Tuning an antibody against an ArsR family regulator

This site on an ArsR family transcriptional regulator from Planctomycetia poses a problem of mixed chemistry. Leucines and aromatic rings lie among acidic side chains, arginines and glutamines, so a binder has to cover greasy patches without leaving polar groups cut off from water and unpaired. The binder here is an antibody Fv. Every structure and every verdict on binding below is a computed prediction, not a measurement.

Target sequence: MTAAMSQPSEPSDVPGVDACASYLKALADPHRLQIIRALQQGAMSVSDIALLLELEIANASHHLRVLYHAQIVTTHKEGKFVYYDLNPAFLKSKAASSFDFGCCKFDLRNLE

Starting antibody: VH: QVQLQQSRAELARPGASVKMSCKASGYTATYLPMQWVKQRPGQALEWIGYIIPANGETKNNQKFKDKATLTADKSSSTAYMQLSSLTSDDSAVYYCARYVDVNEYWGQGTTLTVSS VL: DIVLTQSPAILSVTPGDSVSLSCRASQSVLKLLHWYQQRSHESPRLLITYAKHLASGIPSRFSGNGSGTDFTLNINSVETEDFGMYFCQQGAYLPSTFGGGTKLEIK

Backbone model:
Amino acid sequence: MTAAMSQPSEPSDVPGVDACASYLKALADPHRLQIIRALQQGAMSVSDIALLLELEIANASHHLRVLYHAQIVTTHKEGKFVYYDLNPAFLKSKAASSFDFGCCKFDLRNLE
Amino acid sequence: QVQLQQSRAELARPGASVKMSCKASGYTATYLPMQWVKQRPGQALEWIGYIIPANGETKNNQKFKDKATLTADKSSSTAYMQLSSLTSDDSAVYYCARYVDVNEYWGQGTTLTVSS
Amino acid sequence: DIVLTQSPAILSVTPGDSVSLSCRASQSVLKLLHWYQQRSHESPRLLITYAKHLASGIPSRFSGNGSGTDFTLNINSVETEDFGMYFCQQGAYLPSTFGGGTKLEIK
């Protein structure tokens, strides 16, 4: 009966513990870090990601869904294809290669 | 059958500006980047930057930040590049290109000659 | 900026020869390395994407391999239409950069 459905933490504050944990869980996989690194150049389809990571489409789609549910990536359609892109809300730092979740920053320049 | 048709060759004097175009047909993706590339004769390709027509977002190579201005008109499926303060170093072929789901499409190039 | 160093600069061959072209990146670009062909007076043409995957319509005599910093384009049994320039491009870091190219010419 509470207002537990209220907004995430205020923009001027760090995210709540649940949101922060969600971001960290989504990044805790080598393939998902490689996806993030690749998306810094621009949006990619599931087919692009599958080729890059040498994965079956279903497995690449799984990784992208994990990132999407954590709000780290966004999607858009172009014709019959779905493209994934980095969520610009986390790219507020002037370093194009870093994410700012409020609770932490990730520097992606040195990932392989 | 995506096609990118670029505007015709340009001849310009030093100090002038030119604006060239790249019209997309067959596939009018507005959320995918349109890229621009420079090639001087006998030299490697140089990435200038891209524009996303849907929202006008650009990314520019720092080398071209004050040289090239990228715009787009999504209603006509046309991207534009304006080159300012022309010098002989700007004489090159300029290409537009778009990558769509593991395919890449290139315009035919626009040749710019800058001579006094 | 990531420097891509292609070697050799010029490769002179006879049709039917098999060749390998090298591209070395100044730091890891993972598998975001692409190969282009450019014939005289033509636009570039994508040959290989993501280090090893043939682009649509590219003959199987072309192949690519590599990851990280060292990449190779192979042409098995060169044909007369294969002469021209070959460039590698990295897509892992902004600004995207190209190699200086390898000229494949008839001996």
């Amino acid at each position: 009966m509470t207002a537990a459905m209220s907004q995430p933490s205020e923009p001027s504050d760090v995210p709540g513990v649940d949101a922060c944990a969600s971001y960290l869980k989504a990044l805790a996989d080598p393939h998902r870090l490689q996806i993030i690194r690749a998306l810094q150049q621009g949006a990619m389809s599931v087919s692009d990601i599958a080729l890059l990571l040498e994965l079956e489409i279903a497995n690449a789609s799984h990784h992208l869904r994990v990132l999407y549910h954590a709000q780290i990536v966004t999607t858009h359609k172009e014709g019959k294809f779905v493209y994934y892109d980095l969520n610009p809300a986390f790219l507020k730092s002037k370093a194009a290669s870093s994410f700012d979740f409020g609770c932490c920053k990730f520097d992606l320049r040195n990932l392989e | 059958q995506v096609q990118l048709q670029q505007s015709r060759a340009e001849l310009a004097r030093p100090g002038a500006s030119v604006k060239m175009s790249c019209k997309a047909s067959g596939y009018t993706a507005t959320y995918l980047p349109m890229q621009w590339v420079k090639q001087r004769p006998g030299q490697a390709l140089e990435w200038i930057g891209y524009i996303i027509p849907a929202n006008g977002e650009t990314k520019n190579n720092q080398k071209f930040k004050d040289k090239a201005t990228l715009t787009a008109d999504k209603s006509s499926s046309t991207a534009y590049m304006q080159l300012s303060s022309l010098t002989s170093d700007d004489s090159a072929v300029y290409y537009c290109a778009r990558y769509v789901d593991v395919n890449e499409y290139w315009g035919q190039g626009t040749t710019l000659t800058v001579s006094s | 900026d990531i420097v891509l160093t292609q070697s050799p600069a010029i490769l002179s061959v006879t049709p039917g020869d098999s060749v390998s072209l090298s591209c070395r990146a100044s730091q890891s670009v993972l598998k975001l390395l692409h190969w282009y062909q450019q014939r005289s007076h033509e636009s570039p043409r994508l040959l290989i994407t993501y280090a090893k995957h043939l682009a649509s319509g590219i003959p199987s005599r072309f192949s690519g391999n590599g990851s990280g910093t060292d990449f190779t384009l192979n042409i098995n049994s060169v044909e007369t239409e294969d002469f021209g320039m070959y460039f590698c491009q990295q897509g892992a870091y902004l600004p995207s950069t190209f190699g200086g190219g390898t000229k494949l010419e008839i001996k």

Antibody residues carry H: for the heavy chain or L: for the light chain and are numbered sequentially along each, not by an antibody convention. Residues without a prefix belong to the target. Each mutant is compared with the template, the best design so far, and its substitutions are carried forward only if it becomes the new template.

1. Q: Is H:L32A likely to make the antibody stickier toward the target? A: No, binding is likely about the same. In CDR-H1, H:Leu32 rests against Tyr83, whereas the shorter alanine finds no lasting partner. H:Tyr27 also loses its hydrogen bond to the Glu78 backbone. Neither contact appears essential in this template.

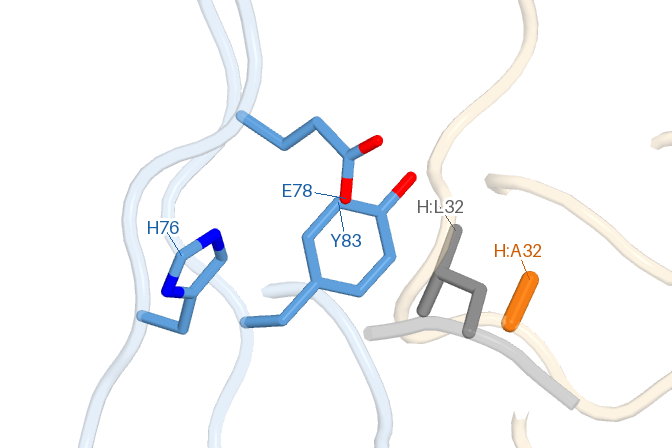
H:L32A beside His76, Glu78 and Tyr83, with the old side chain gray, the new one orange and target residues blue. Dashes in these pictures mark polar contacts in a single prediction; the discussion ignores those that don't recur across predictions.

2. Q: Is L:S28T predicted to damage binding? A: It isn't; binding is stable. L:Ser28 in CDR-L1 only grazes Arg37 and Glu112, and threonine makes no persistent contact, so there seems to be little to lose.

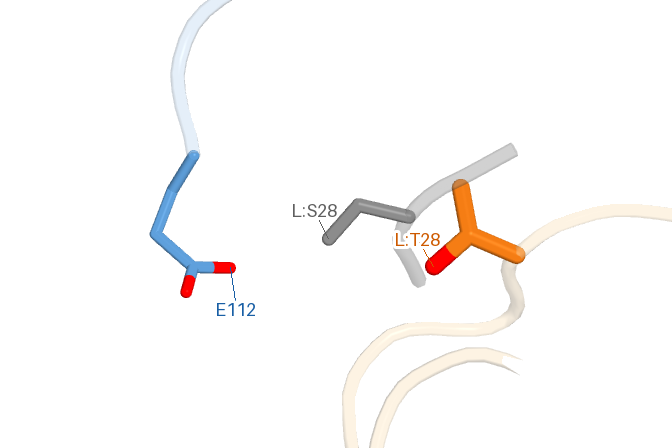
L:S28T with target Glu112.

3. Q: Does L:Q90H reduce predicted binding? A: No, binding holds. Neither glutamine nor histidine at this CDR-L3 position engages the target consistently. L:Tyr50 slips off Leu51 and L:Tyr93 off Arg37, at no evident cost.

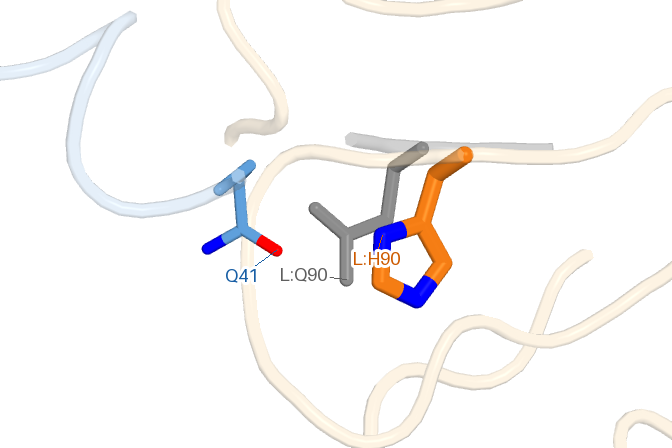
L:Q90H with target Gln41.

4. Q: Would L:L94M likely compromise the antibody's hold on the target? A: Unlikely; the hold probably stays the same. L:Leu94 in CDR-L3 lies against Gln41, which the more flexible methionine only brushes. L:Tyr93 loses its contact with Arg37 while H:Asp101 gains a hydrogen bond to Ser47, changes that may offset each other.

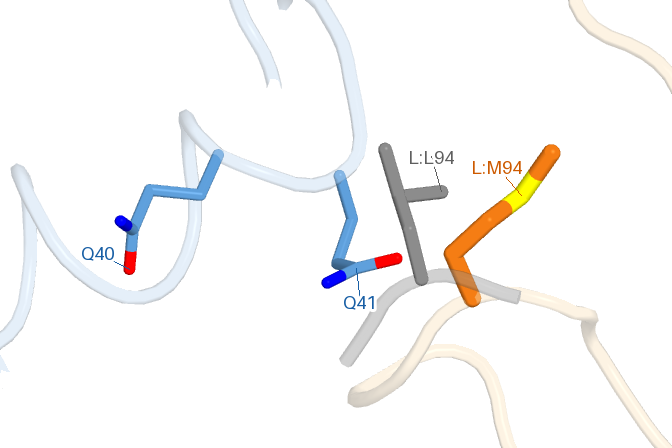
L:L94M with target Gln40 and Gln41.

5. Q: Is L:L32I likely to make the antibody stickier? A: No, binding is likely unchanged. L:Leu32 in CDR-L1 covers the nonpolar pair Ala38 and Leu52. Isoleucine keeps only Leu52, and the H:Val102 backbone loses its hydrogen bond to Asp48. A similarly greasy side chain apparently serves about as well.

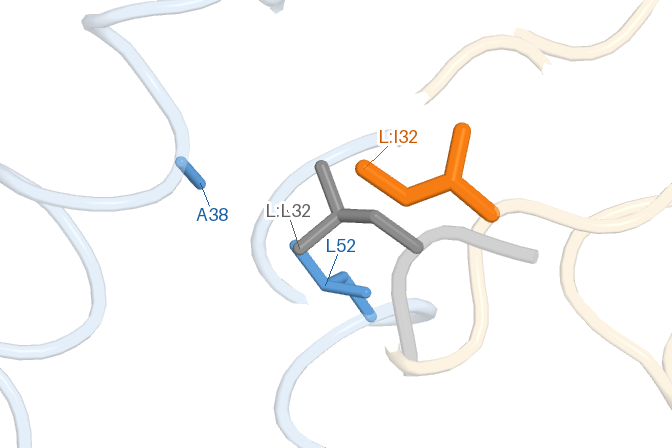
L:L32I with target Ala38 and Leu52.

6. Q: Is L:G91A expected to damage binding? A: It isn't; binding stays level. Glycine and alanine both just skim Gln41 from CDR-L3, so the added methyl group seems too small to build a real contact. L:Tyr93 comes away from Arg37 without a clear penalty.

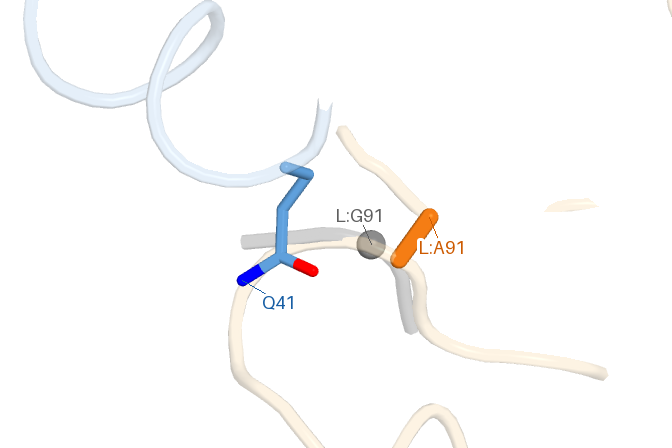
L:G91A with target Gln41.

7. Q: Does L:L94Y reduce modelled binding? A: No, binding holds. Tyrosine preserves leucine's contact with Gln41 and adds a hydrogen bond to that residue's backbone. The bond may only repay the cost of taking polar groups out of water.

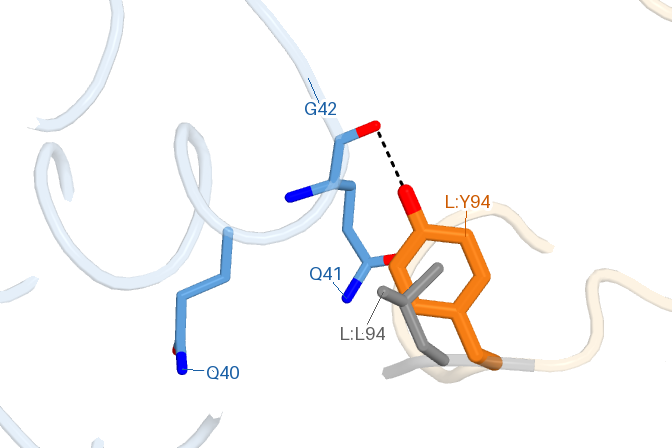
L:L94Y with target Gln40, Gln41 and Gly42.

8. Q: Would H:Y31W together with L:G91V likely compromise the hold? A: Unlikely; the hold would probably tighten, and this mutant becomes the template. In CDR-H1, tryptophan lies against His76 and Glu78 as tyrosine does, keeping the backbone hydrogen bond to Glu78. L:Val91, like glycine, only grazes Gln41. The bond from H:Tyr27 to the Glu78 backbone disappears, as does the contact of L:Tyr50 with Leu51. The larger side chains may bury more surface, but the contacts do not explain the gain, and neither substitution can be credited alone.

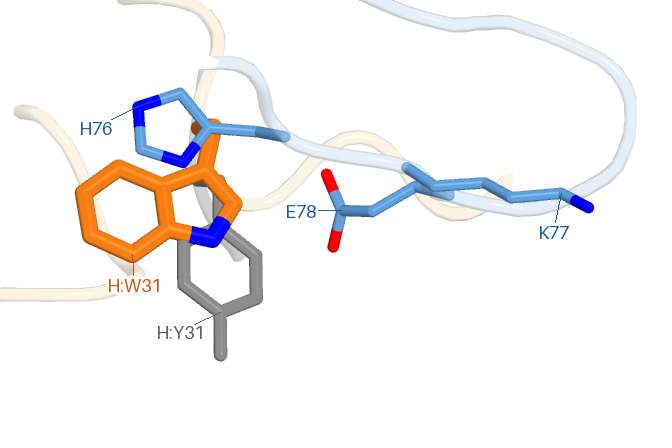
H:Y31W with target His76, Lys77 and Glu78.

9. Q: Is H:V102G likely to make the antibody stickier? A: Yes, likely stickier, and it is carried forward. H:Val102 in CDR-H3 touches Leu51 and hydrogen-bonds through its backbone to Asp48, whereas glycine scarcely reaches Asp48. However, H:Asp101 no longer sits close to the similarly negative Asp48. H:Tyr50 also meets Gln41, L:Tyr50 regains Leu51, and L:Tyr93 bonds to the Asn110 backbone. Glycine's small size and flexibility may let the whole interface settle better.

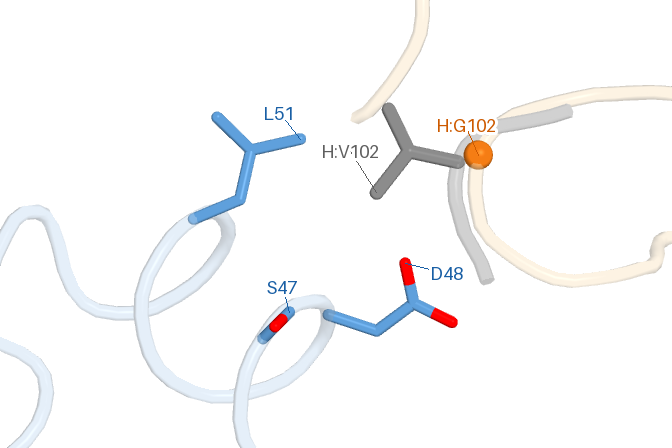
H:V102G with target Ser47, Asp48 and Leu51.

10. Q: Is H:P33N predicted to damage binding? A: It is; binding suffers. H:Pro33 in CDR-H1 sits against Gly42 in a target loop. Asparagine instead hydrogen-bonds to the Gln41 backbone, and the L:Tyr93 backbone gains a bond to Gln41, but H:Asp101 is again near Asp48. The new bonds probably cannot replace the fit and rigidity of the proline ring.

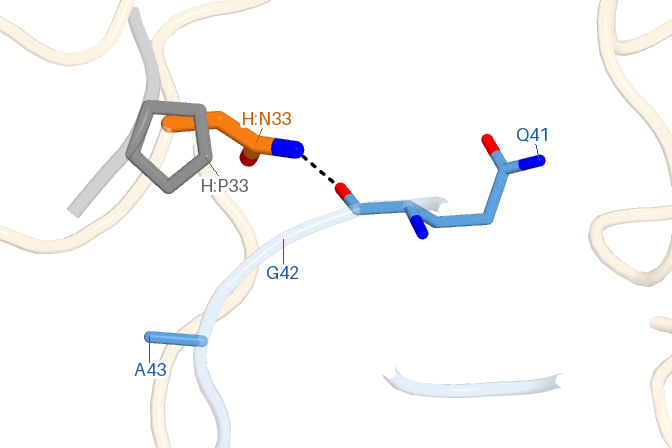
H:P33N with target Gln41, Gly42 and Ala43.

11. Q: Does L:L30D reduce computed binding? A: Yes, it reduces it. L:Leu30 in CDR-L1 nestles against Arg37 and Glu112. Aspartate trades that packing for a salt bridge with Arg37, and L:Tyr93 loses its bond to Asn110. A carboxylate is costly to strip of water, so nonpolar cover may be worth more here than a charge pair.

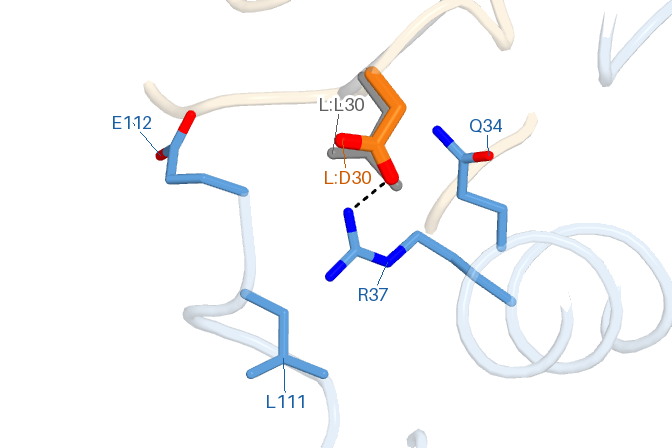
L:L30D with target Gln34, Arg37, Leu111 and Glu112.

12. Q: Would H:A29N together with L:V91M likely compromise the hold? A: Yes, the pair likely loosens it. In CDR-H1, asparagine presses on Glu78 and Tyr83, where alanine only brushes Glu78. Yet H:Thr28 loses its contact with Glu78, and H:Trp31 its backbone hydrogen bond to it. L:Met91 rests on Gln41, as valine does in the current template. A disturbed grip on Glu78 is a plausible cause, though the two substitutions cannot be separated.

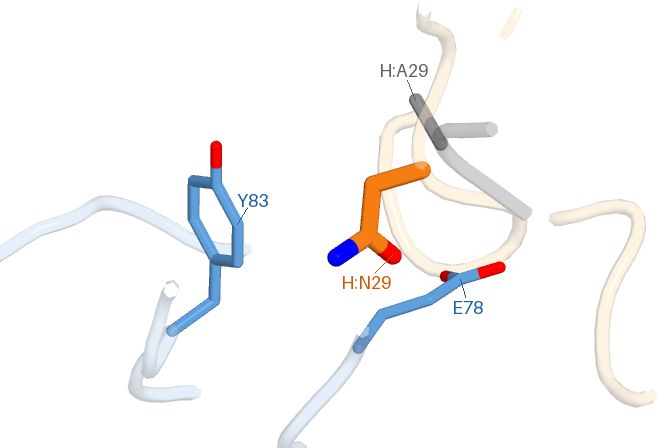
H:A29N with target Glu78 and Tyr83.

13. Q: Is L:Y93V likely to make the antibody stickier? A: No, likely less sticky. L:Tyr93 in CDR-L3 lies along Arg37 and hydrogen-bonds to the Asn110 backbone, while valine merely skims Arg37 and Gln41. The L:Ser28 backbone picks up a bond to Arg37, but H:Asp101 again approaches Asp48. Aromatic rings pair well with arginine, and valine probably lacks the reach and flat surface to stand in.

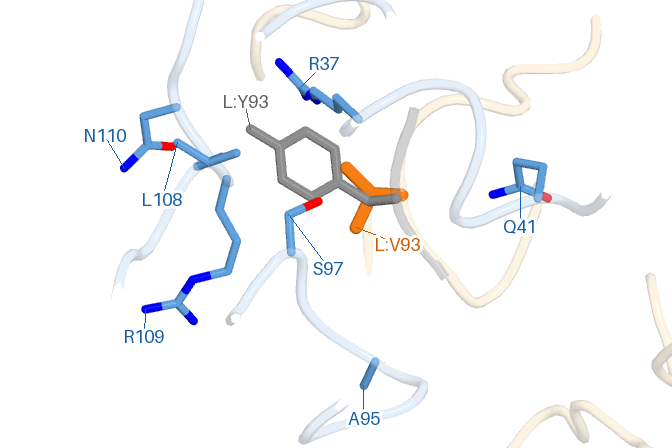
L:Y93V with target residues including Arg37, Gln41, Arg109 and Asn110.

14. Q: Are L:V91G and L:L94F together expected to damage binding? A: They are; binding suffers severely. Glycine gives up most of valine's contact with Gln41, and phenylalanine lies on Gln41 where leucine lies on Gln40. The losses spread: L:Leu32 leaves Ala38, L:Tyr93 leaves Arg37 and H:Lys59 leaves Lys94, while H:Asp101 nears Asp48. Redistributing bulk within CDR-L3 may shift how the antibody sits, but neither substitution can be blamed alone.

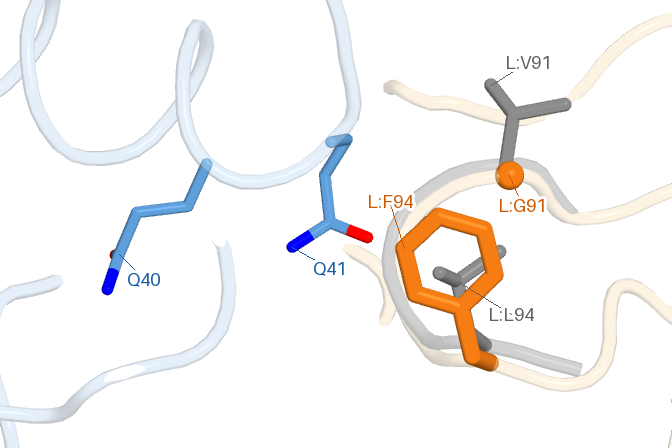
L:V91G and L:L94F with target Gln40 and Gln41, the old binder overlaid on the new pose.

15. Q: Does H:L32A reduce predicted binding in the current template? A: No, it increases it, and this mutant becomes the template. Alanine now keeps leucine's contact with Tyr83, while H:Trp31 also reaches that ring and H:Tyr50 extends to Gly42. Hydrogen bonds from H:Tyr99 to Asp48 and from L:Tyr93 to Asn110 are lost. The same substitution is neutral in mutant 1, so context matters: perhaps trimming leucine makes room that the neighbouring tryptophan can use and the original tyrosine cannot.

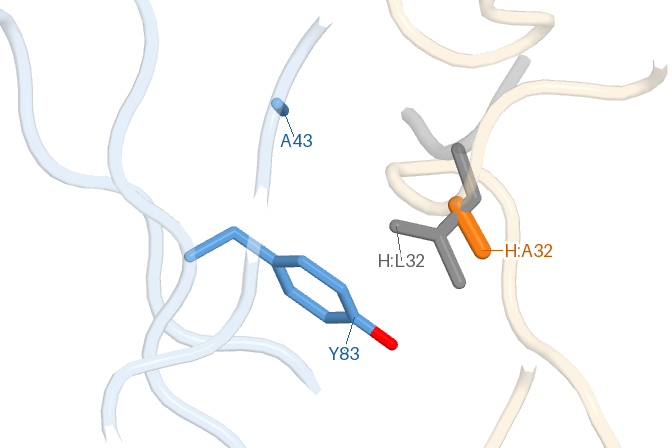
H:L32A with target Ala43 and Tyr83.

16. Q: Would H:Y50R likely compromise the hold? A: Yes, it likely would. H:Tyr50 in CDR-H2 covers Gln41 and Gly42. Arginine replaces that packing with a hydrogen bond to the Gln41 backbone, and H:Tyr99 recovers its bond to Asp48. As with H:P33N, this stretch of the target seems to prefer a ring lying against it to a polar partner.

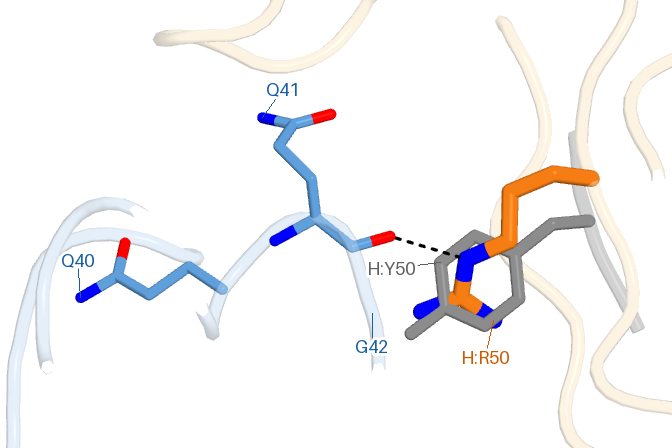
H:Y50R with target Gln40, Gln41 and Gly42.

17. Q: Is L:A92G likely to make the antibody stickier? A: No, binding is likely unchanged. L:Ala92 in CDR-L3 leans on Arg37. Glycine instead bonds to that arginine through its backbone, as does L:Ser28, in what looks like an even exchange. The template keeps alanine.

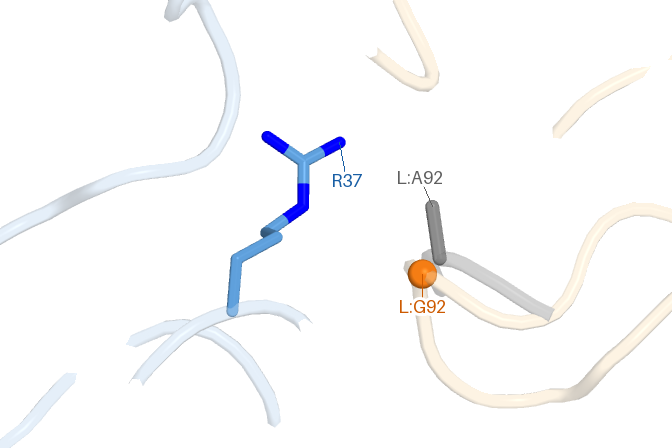
L:A92G with target Arg37.

18. Q: Is H:E104M predicted to damage binding? A: It isn't; binding improves, and the substitution is kept. Neither glutamate nor methionine at this CDR-H3 position has a lasting target contact, and the only addition is L:His53 settling against Glu54. Direct contacts therefore do not explain the gain. Removing a negative charge from a loop that faces Asp48 may help, or the loop may change shape.

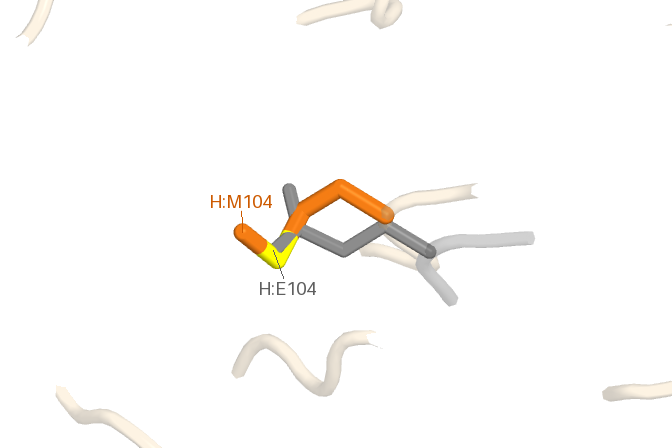
H:E104M, with no target residue close enough to be drawn.

The best design overall is mutant 18, which carries H:Y31W, H:L32A, H:V102G, H:E104M and L:G91V. It is predicted to bind far better than the starting antibody, and its interface is modelled with confidence.

Final antibody: VH: QVQLQQSRAELARPGASVKMSCKASGYTATWAPMQWVKQRPGQALEWIGYIIPANGETKNNQKFKDKATLTADKSSSTAYMQLSSLTSDDSAVYYCARYVDGNMYWGQGTTLTVSS VL: DIVLTQSPAILSVTPGDSVSLSCRASQSVLKLLHWYQQRSHESPRLLITYAKHLASGIPSRFSGNGSGTDFTLNINSVETEDFGMYFCQQVAYLPSTFGGGTKLEIK

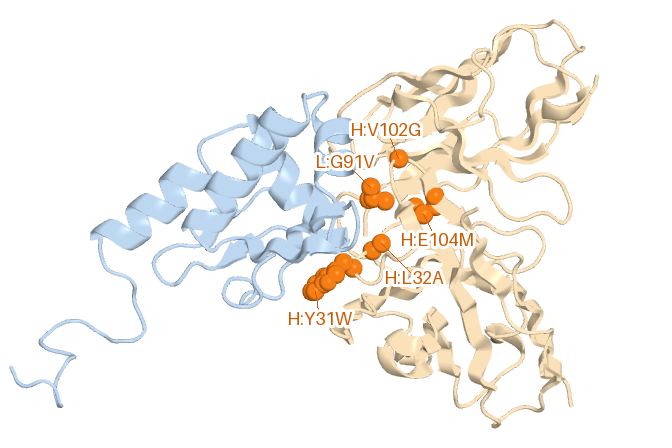
The whole final complex, with the target pale blue, the antibody pale orange and side chains that differ from the start as orange spheres.

What does this target want from a binder? On the heavy chain, the predictions favor rings laid against the target, with small residues that give them room. H:Trp31 covers His76, Glu78 and Tyr83 beside a small H:Ala32, while H:Thr30 and the H:Trp31 backbone hydrogen-bond to Glu78. H:Pro33 and H:Tyr50 between them cover Gln41 and Gly42. In CDR-H3, which faces Asp48, the predictions prefer a flexible H:Gly102 and an uncharged H:Met104.

On the light chain, they favor nonpolar L:Leu30 and aromatic L:Tyr93 around Arg37. In the best model, L:Leu32, L:Tyr50 and L:His53 cover the Leu51 and Leu52 patch, and L:Lys31 and L:Lys52 form salt bridges with Glu54, though of these only L:Leu32 is varied. L:Val91 rests on Gln41, with its own contribution unresolved. L:Ser28, L:Gln90, L:Ala92 and L:Leu94 tolerate the single substitutions tried.

Above all, the predictions argue against trading close packing for a lone hydrogen bond or salt bridge at H:Pro33, H:Tyr50 or L:Leu30. They also disfavor shrinking L:Tyr93 to valine, and the pairs H:A29N with L:V91M and L:V91G with L:L94F. H:Asp101 nears Asp48 in several mutants predicted to be weaker, but it does so in the best design too, so that repulsion alone does not decide the outcome.